User: My target is an exo-alpha-sialidase from Actinomycetota, possibly just one domain: MVPEPPVLSLPRLVAAASSGSTVVAVLALRPPLAVSHDAGLTWRESGRGLPAGRAVAIADDDPDTILYAARNRLYLSRDGGRFWQAVAVELPEIEAVALIG
My starting design is an antibody Fv, numbered sequentially along each chain: VH: EVQLQESGPSLVKPSQTLSLTCSVTGDSVTSGLWSWIRKFPGNKLEYMGYIISRASTYYHPSLKSRISITRDTSKNQYYLQLNSVTTEDTATYYCASGLGEVWGAGTTVTVSS VL: DIVLTQSPATLSVTPGDSVSLSCRASQSVEMLLHWYQQKSHESPRLLIKYADSLESGIPSRFSGSGSGTDFTLSINSVETEDFGMYFCQQTFKNPPTFGGGTKLEIK

Computed backbone of the complex, before any changes:
Amino acid sequence: MVPEPPVLSLPRLVAAASSGSTVVAVLALRPPLAVSHDAGLTWRESGRGLPAGRAVAIADDDPDTILYAARNRLYLSRDGGRFWQAVAVELPEIEAVALIG
Amino acid sequence: EVQLQESGPSLVKPSQTLSLTCSVTGDSVTSGLWSWIRKFPGNKLEYMGYIISRASTYYHPSLKSRISITRDTSKNQYYLQLNSVTTEDTATYYCASGLGEVWGAGTTVTVSS
Amino acid sequence: DIVLTQSPATLSVTPGDSVSLSCRASQSVEMLLHWYQQKSHESPRLLIKYADSLESGIPSRFSGSGSGTDFTLSINSVETEDFGMYFCQQTFKNPPTFGGGTKLEIK
Repeated sequence: MVPEPPVLSLPRLVAAASSGSTVVAVLALRPPLAVSHDAGLTWRESGRGLPAGRAVAIADDDPDTILYAARNRLYLSRDGGRFWQAVAVELPEIEAVALIG
Repeated sequence: EVQLQESGPSLVKPSQTLSLTCSVTGDSVTSGLWSWIRKFPGNKLEYMGYIISRASTYYHPSLKSRISITRDTSKNQYYLQLNSVTTEDTATYYCASGLGEVWGAGTTVTVSS
Repeated sequence: DIVLTQSPATLSVTPGDSVSLSCRASQSVEMLLHWYQQKSHESPRLLIKYADSLESGIPSRFSGSGSGTDFTLSINSVETEDFGMYFCQQTFKNPPTFGGGTKLEIK
């Protein structure tokens, strides 16, 4: 098992998830998300219109499917974080999510 | 750089099936989200549906009974099939990456007897 | 389901004027509202994502603002290449929907 790199150099990192070489990070910033497709070497912003959140998950077998939890709402991307949609359900304040797959 | 190009017939008779092809270069249809969108006379845009990884689809509820979106990964193409067309389906049809990030050139389809 | 109402339907201006185009949603779409330009005989072009995020390669004279139900696209000092149709789109809930468009035309 290869050791995890010593530091993700993202500002205000709150949470992260990965699937293959895709990494999604939740930041305490606007935009609240950053996405890498090269295992953290380069990053692009994501989710500029979404509220601040605390948790993110990415489908193990489909790095284009990303679930982001922001307070009482889940947001779903099916295109690797380029567009996001609200999941219709509202929940108590969400602190963690997982995608089973 | 992603480019999309629609192809198919420009004239379809009522009750027939409209079939269109989107040819994609610069990205793979096996990942991401790939859309069909149409523009009616009078500039009204309608989101028709999409196909994503694992070939799952979403269809606009008003079209669900007669629409099909499929893909051929070996050709890097995805397809629209719209059954039982009427003159109300006359529109310019676009394929697009994501929910509208990059659009094809569009192909005008007239439904007329 | 979510109706986007754009106003005005047509806006006639002289190059150099500054203009604002309105998009109103029938319910909150938060900031998941996007703006497109479609010039005559061209396909739509994404200008702005998430209400106010200018896409790469789009001139800085374009800007967007708003959240919830009321959104504005602004063009400072309209240029001759800016004439055409402008559409808003929400992606907050399926089905994604578009506004009816605003035609920006030369006076």
How does it sit?

Advisor: VH meets target Asp61, Asp62, Asp64 and Arg78. VL covers target Arg30, Arg48 to Leu50, Arg73 and Tyr75. Both chains meet the target loop running from Arg82 to Ala86. All structures and binding outcomes here are computed, not measured.

User: Consider tryptophan in place of VH Tyr50. Does it raise, lower or preserve binding?

Advisor: It lowers predicted binding. Tyrosine rests against target Arg78, whereas the tryptophan candidate has no reliable pose. The larger ring may not fit.

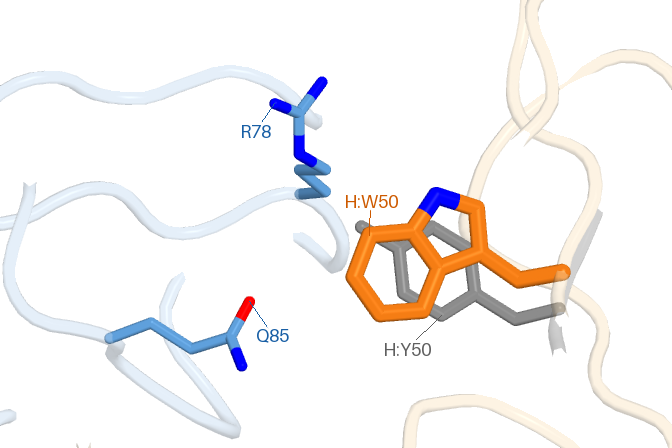
Tryptophan in place of VH Tyr50 near target Arg78 and Gln85, with the old side chain gray, the new orange and the target blue. Here and below, any dashes link polar atoms that lie close in one sampled model; the text goes by what most predictions agree on, which may be fewer bonds.

User: With glutamate in place of VL Tyr50, is binding more or less avid?

Advisor: Far more avid, by prediction, making this the working design. Tyrosine lies against target Arg48 and Gly49 and hydrogen-bonds to the Arg82 and Trp84 backbone. Glutamate instead bonds to the Arg48 and Gly49 backbone, while VL Asp52 gains a salt bridge to target Arg48. An acid probably suits these backbone NH groups and nearby arginines.

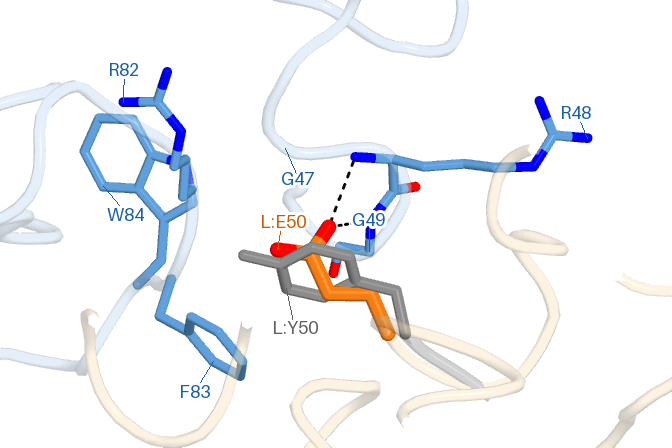
Glutamate in place of VL Tyr50, with target Gly47 to Gly49 and Arg82 to Trp84.

User: How does asparagine in place of VL Glu50 alter recognition?

Advisor: Predicted recognition worsens. Asparagine keeps the backbone bond to target Arg48 but loses Gly49, and VL Asp52's new salt bridge disappears. A shorter, neutral side chain seems an inadequate substitute.

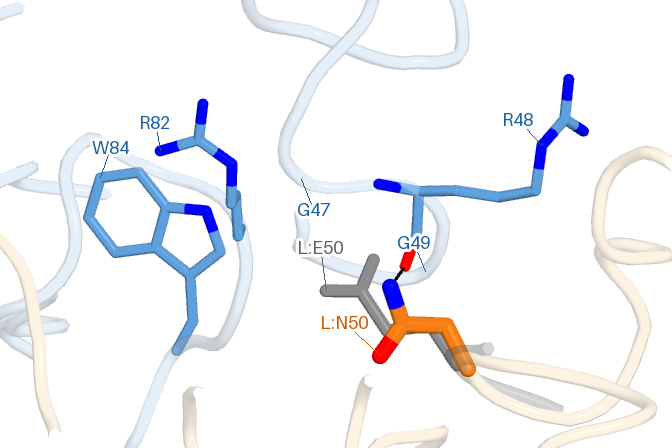
Asparagine in place of VL Glu50, with target Gly47, Arg48 and Gly49.

User: Does tyrosine in place of VH Arg54 make the association less stable?

Advisor: Yes, in the model. The salt bridge to target Asp61 becomes a neutral hydrogen bond, which suggests that this acidic loop prefers a positive partner.

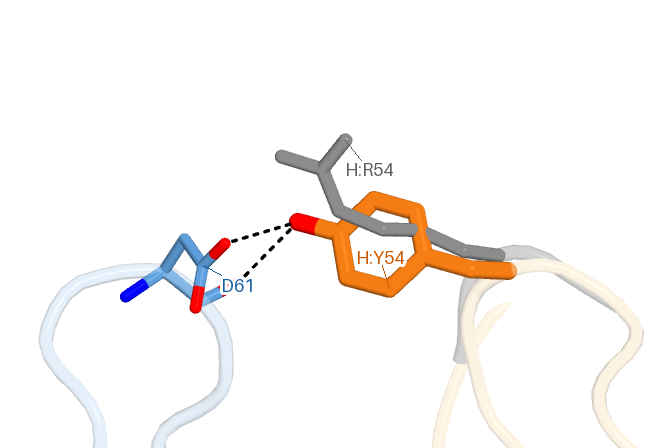
Tyrosine in place of VH Arg54, with target Asp61.

User: What do serine in place of VH Arg54 and arginine in place of VL Pro96 do together?

Advisor: They lower predicted binding sharply, leaving no dependable pose. Serine cannot form arginine's salt bridge to target Asp61, and a bulky charge replaces a proline that only grazes target Gln85. Either could be responsible.

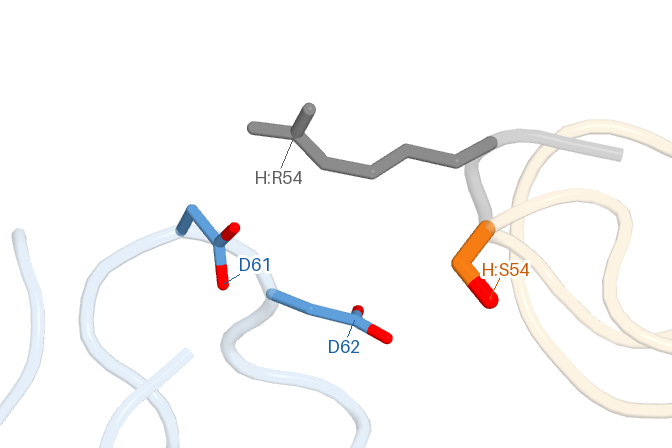
Serine in place of VH Arg54, with target Asp61 and Asp62.

User: Is binding more or less avid with threonine in place of VH Ile52 and tyrosine in place of VH Leu99?

Advisor: More avid, as modelled, so both enter the working design. Tyrosine keeps leucine's packing against target Phe83 and Gln85 and adds a hydrogen bond to Gln85. Threonine largely withdraws from target Arg78, which VH Tyr50 now hydrogen-bonds. Neither replacement can take sole credit.

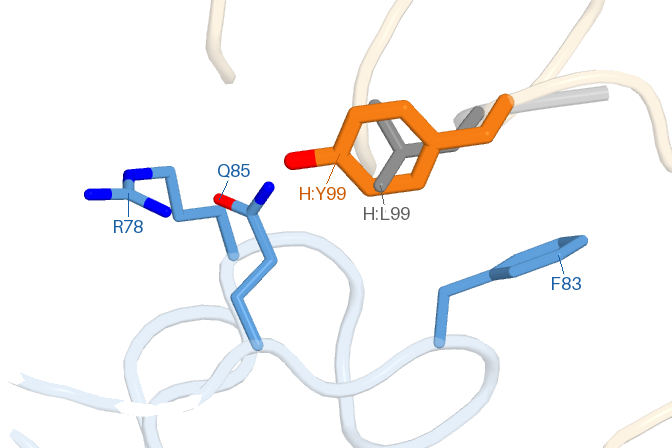
Tyrosine in place of VH Leu99, with target Arg78, Phe83 and Gln85.

User: How does lysine in place of VH Ser31 affect recognition?

Advisor: Predicted recognition is essentially unchanged, so serine stays. Both merely brush target Asp64, and the added charge forms no salt bridge.

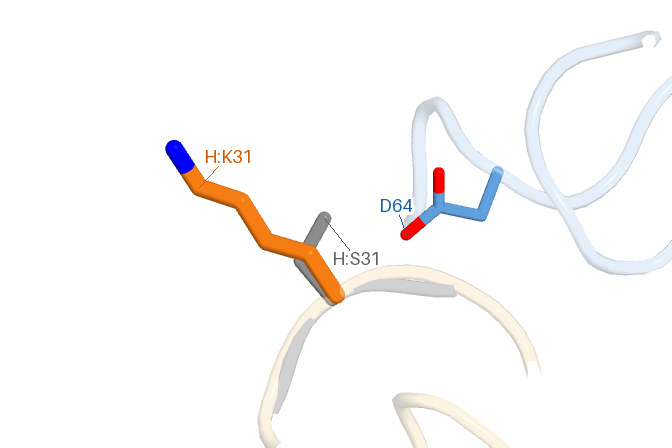
Lysine in place of VH Ser31, with target Asp64.

User: Does tyrosine in place of VL Met31 destabilize the complex?

Advisor: Yes, it is predicted to. Both residues lie against target Gly49, so the contacts do not explain the loss.

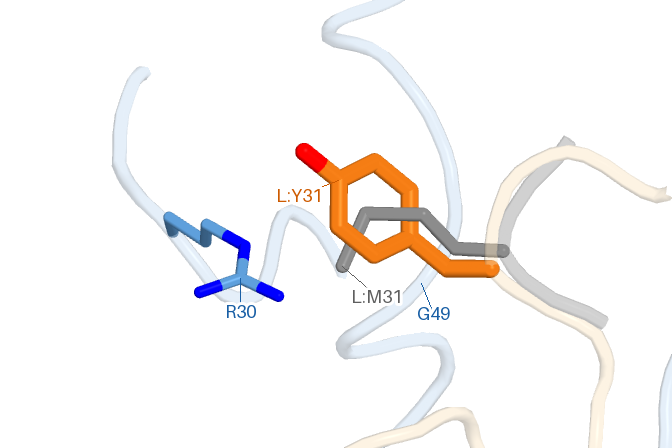
Tyrosine in place of VL Met31, with target Arg30 and Gly49.

User: Consider glutamine in place of VL Ser53. What happens to binding?

Advisor: Predicted binding is preserved, and serine stays. Glutamine leans on target Arg48 as serine does, its extra length adding no bond.

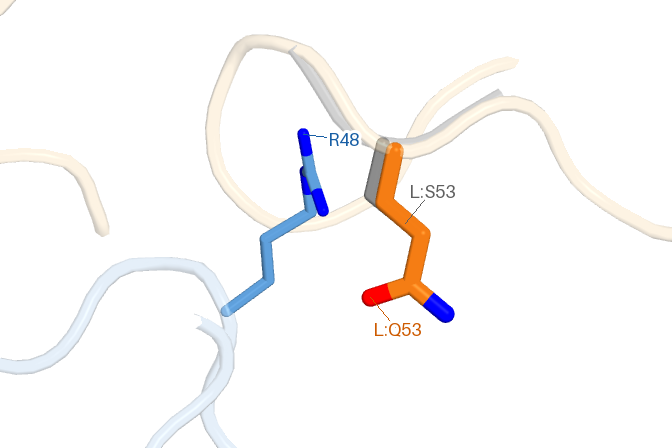
Glutamine in place of VL Ser53, with target Arg48.

User: Is the candidate with serine in place of VH Gly98 more or less avid than the working design?

Advisor: More avid, by prediction, and it becomes the working design. Glycine scarcely reaches target Asp79 and Phe83. Serine hydrogen-bonds to the first and packs against the second, so a small hydroxyl side chain apparently fills a gap.

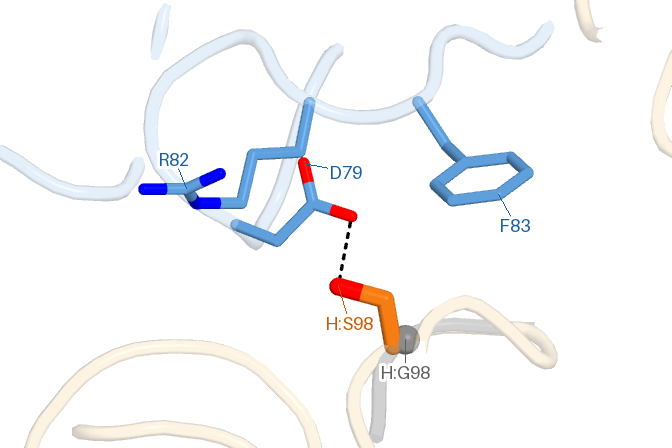
Serine in place of VH Gly98, with target Asp79, Arg82 and Phe83.

User: How does phenylalanine in place of VL Lys49 change recognition?

Advisor: Modelled recognition worsens. This framework lysine hydrogen-bonds to the target's Arg82 backbone and lies against Phe83. Phenylalanine, which has no side-chain donor, holds no lasting contact.

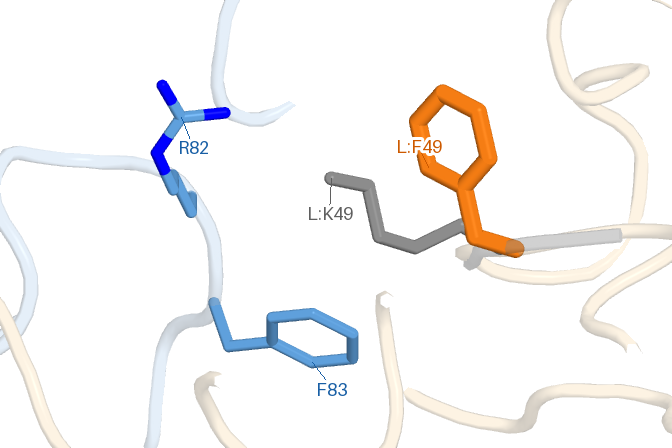
Phenylalanine in place of VL Lys49, with target Arg82 and Phe83.

User: Does histidine in place of VH Thr30 make the association less stable?

Advisor: No, predicted stability is about the same, and threonine stays. It only skims target Asp64, so little is lost when histidine makes no steady contact.

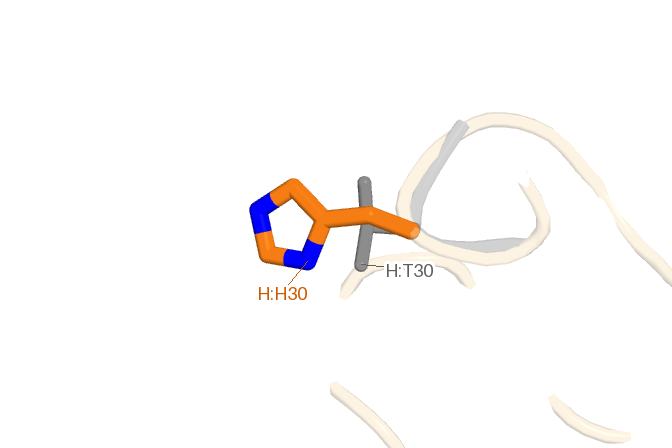
Histidine in place of VH Thr30, with no target residue close enough to draw.

User: Do alanine in place of VH Ser53 and asparagine in place of VL Thr91 raise, lower or preserve binding?

Advisor: They preserve predicted binding and are not adopted. Alanine gives up serine's hydrogen bond to target Asp62. Asparagine bonds to and packs against target Gln85, replacing a bond from threonine's backbone. Losses and gains may cancel.

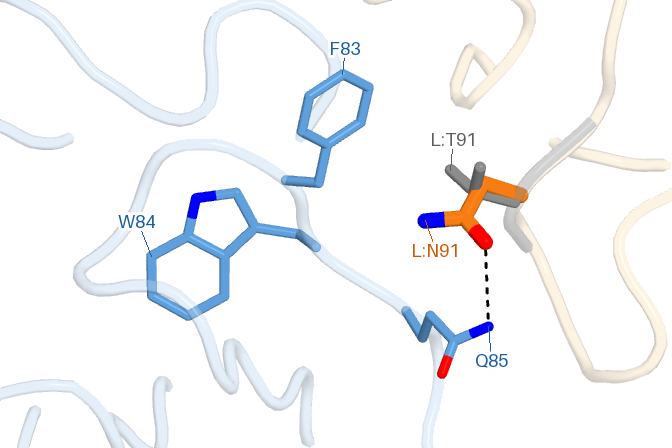
Asparagine in place of VL Thr91, with target Phe83, Trp84 and Gln85.

User: With isoleucine in place of VL Leu32, is binding more or less avid?

Advisor: About equally avid in the model, so leucine stays. Isoleucine loses target Gln85 but keeps Leu50 and Tyr75, a hydrophobic patch that seems to accept either shape.

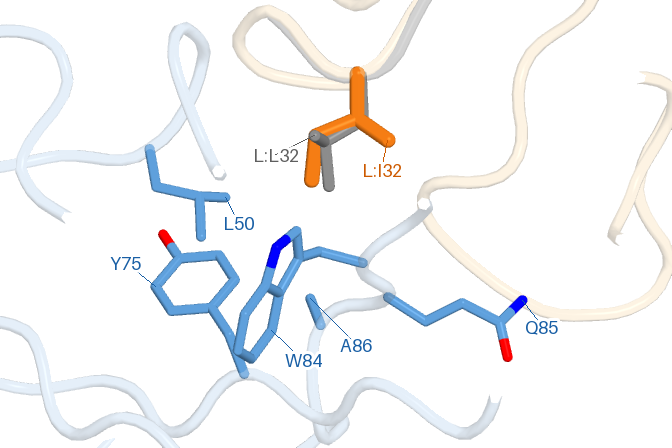
Isoleucine in place of VL Leu32, with target Leu50, Tyr75 and Gln85.

User: How do alanine in place of VH Tyr99 and glutamate in place of VL Ser53 alter recognition?

Advisor: Predicted recognition barely changes, and neither is kept. Alanine still touches target Phe83, but VH position 99, VL Thr91 and VL Asn94 all lose their bonds to Gln85. Glutamate, like serine, rests on target Arg48. New VH contacts with target Asp64 and Asp79 may compensate.

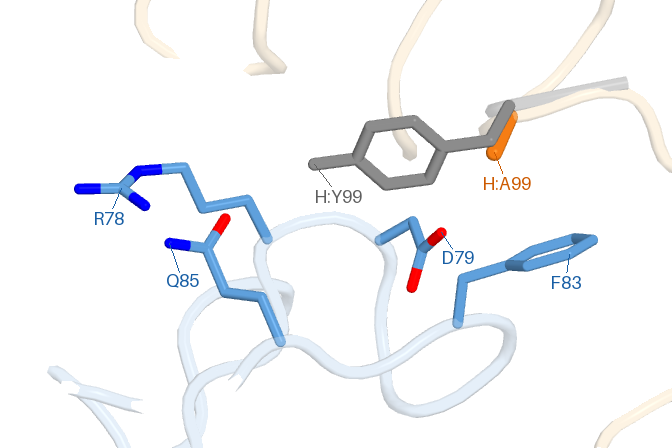
Alanine in place of VH Tyr99, with target Asp79, Phe83 and Gln85.

User: Does lysine in place of VH Arg54 destabilize the association?

Advisor: No, computed stability is similar, and arginine stays. Lysine loses the salt bridge to target Asp61 but remains against Asp62. Positive charge near this loop may matter more than that particular bridge.

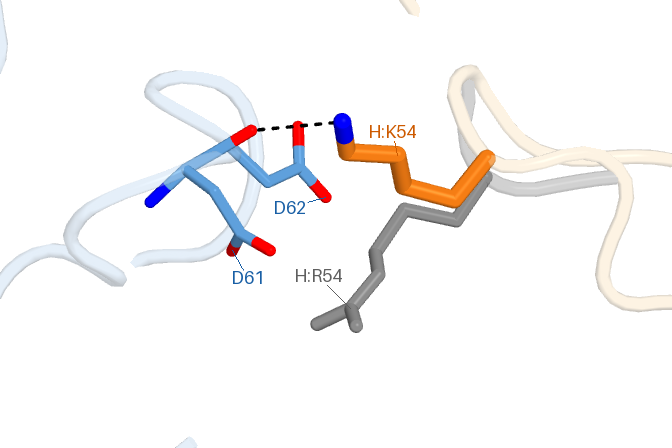
Lysine in place of VH Arg54, with target Asp61 and Asp62.

User: Consider leucine in place of VL Glu50. How does binding respond?

Advisor: Predicted binding falls. Leucine retains glutamate's packing against target Gly47 and Gly49 but loses the backbone bonds to Arg48 and Gly49. Filling the space appears insufficient.

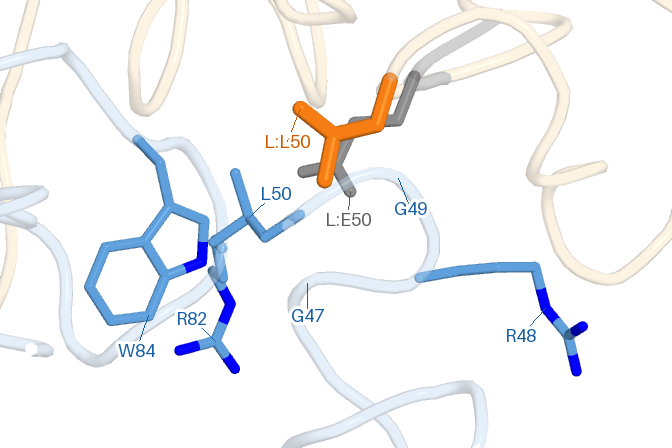
Leucine in place of VL Glu50, with target Gly47, Arg48 and Gly49.

User: Is binding more or less avid with asparagine in place of VH Tyr99 and tyrosine in place of VL Asp52?

Advisor: Less avid, as predicted. Asparagine keeps target Phe83, but the bonds to Gln85 go, and VL Tyr52 loses aspartate's salt bridge to target Arg30. The alanine candidate tolerates similar Gln85 losses, which points toward the missing acid without isolating it.

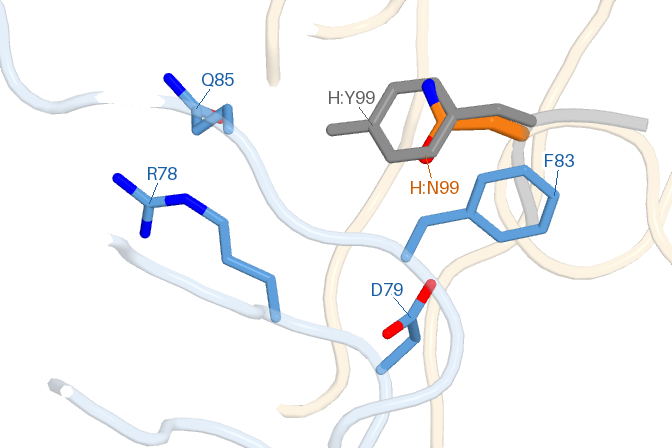
Asparagine in place of VH Tyr99, with target Asp79, Phe83 and Gln85.

User: Which design is best overall?

Advisor: The working design with VL Glu50 and VH Thr52, Ser98 and Tyr99. It has a confidently modelled interface and is predicted to bind far better than the start.
Its sequence is: VH: EVQLQESGPSLVKPSQTLSLTCSVTGDSVTSGLWSWIRKFPGNKLEYMGYITSRASTYYHPSLKSRISITRDTSKNQYYLQLNSVTTEDTATYYCASSYGEVWGAGTTVTVSS VL: DIVLTQSPATLSVTPGDSVSLSCRASQSVEMLLHWYQQKSHESPRLLIKEADSLESGIPSRFSGSGSGTDFTLSINSVETEDFGMYFCQQTFKNPPTFGGGTKLEIK

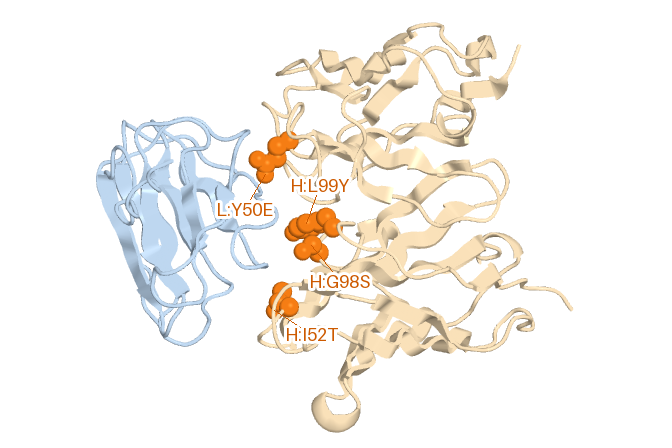
The whole final complex, target pale blue and binder pale orange, with side chains that differ from the start as orange spheres.

User: What does this target want from a binder?

Advisor: The predictions favor glutamate at VL 50, bonding to the target's Arg48 and Gly49 backbone, and arginine or lysine at VH 54, facing target Asp61 and Asp62. They favor serine at VH 98 for target Asp79, lysine at VL 49 for the Arg82 backbone, and leucine or isoleucine at VL 32 for target Leu50 and Tyr75. An acid at VL 52, facing target Arg30, is probably worth keeping. VH Tyr99 helps when paired with Thr52, though it may not be essential, and VH 30, VH 31 and VL 53 tolerate the replacements tried.

They disfavor neutral residues at VL 50 and VH 54, tryptophan at VH 50, tyrosine at VL 31 and phenylalanine at VL 49.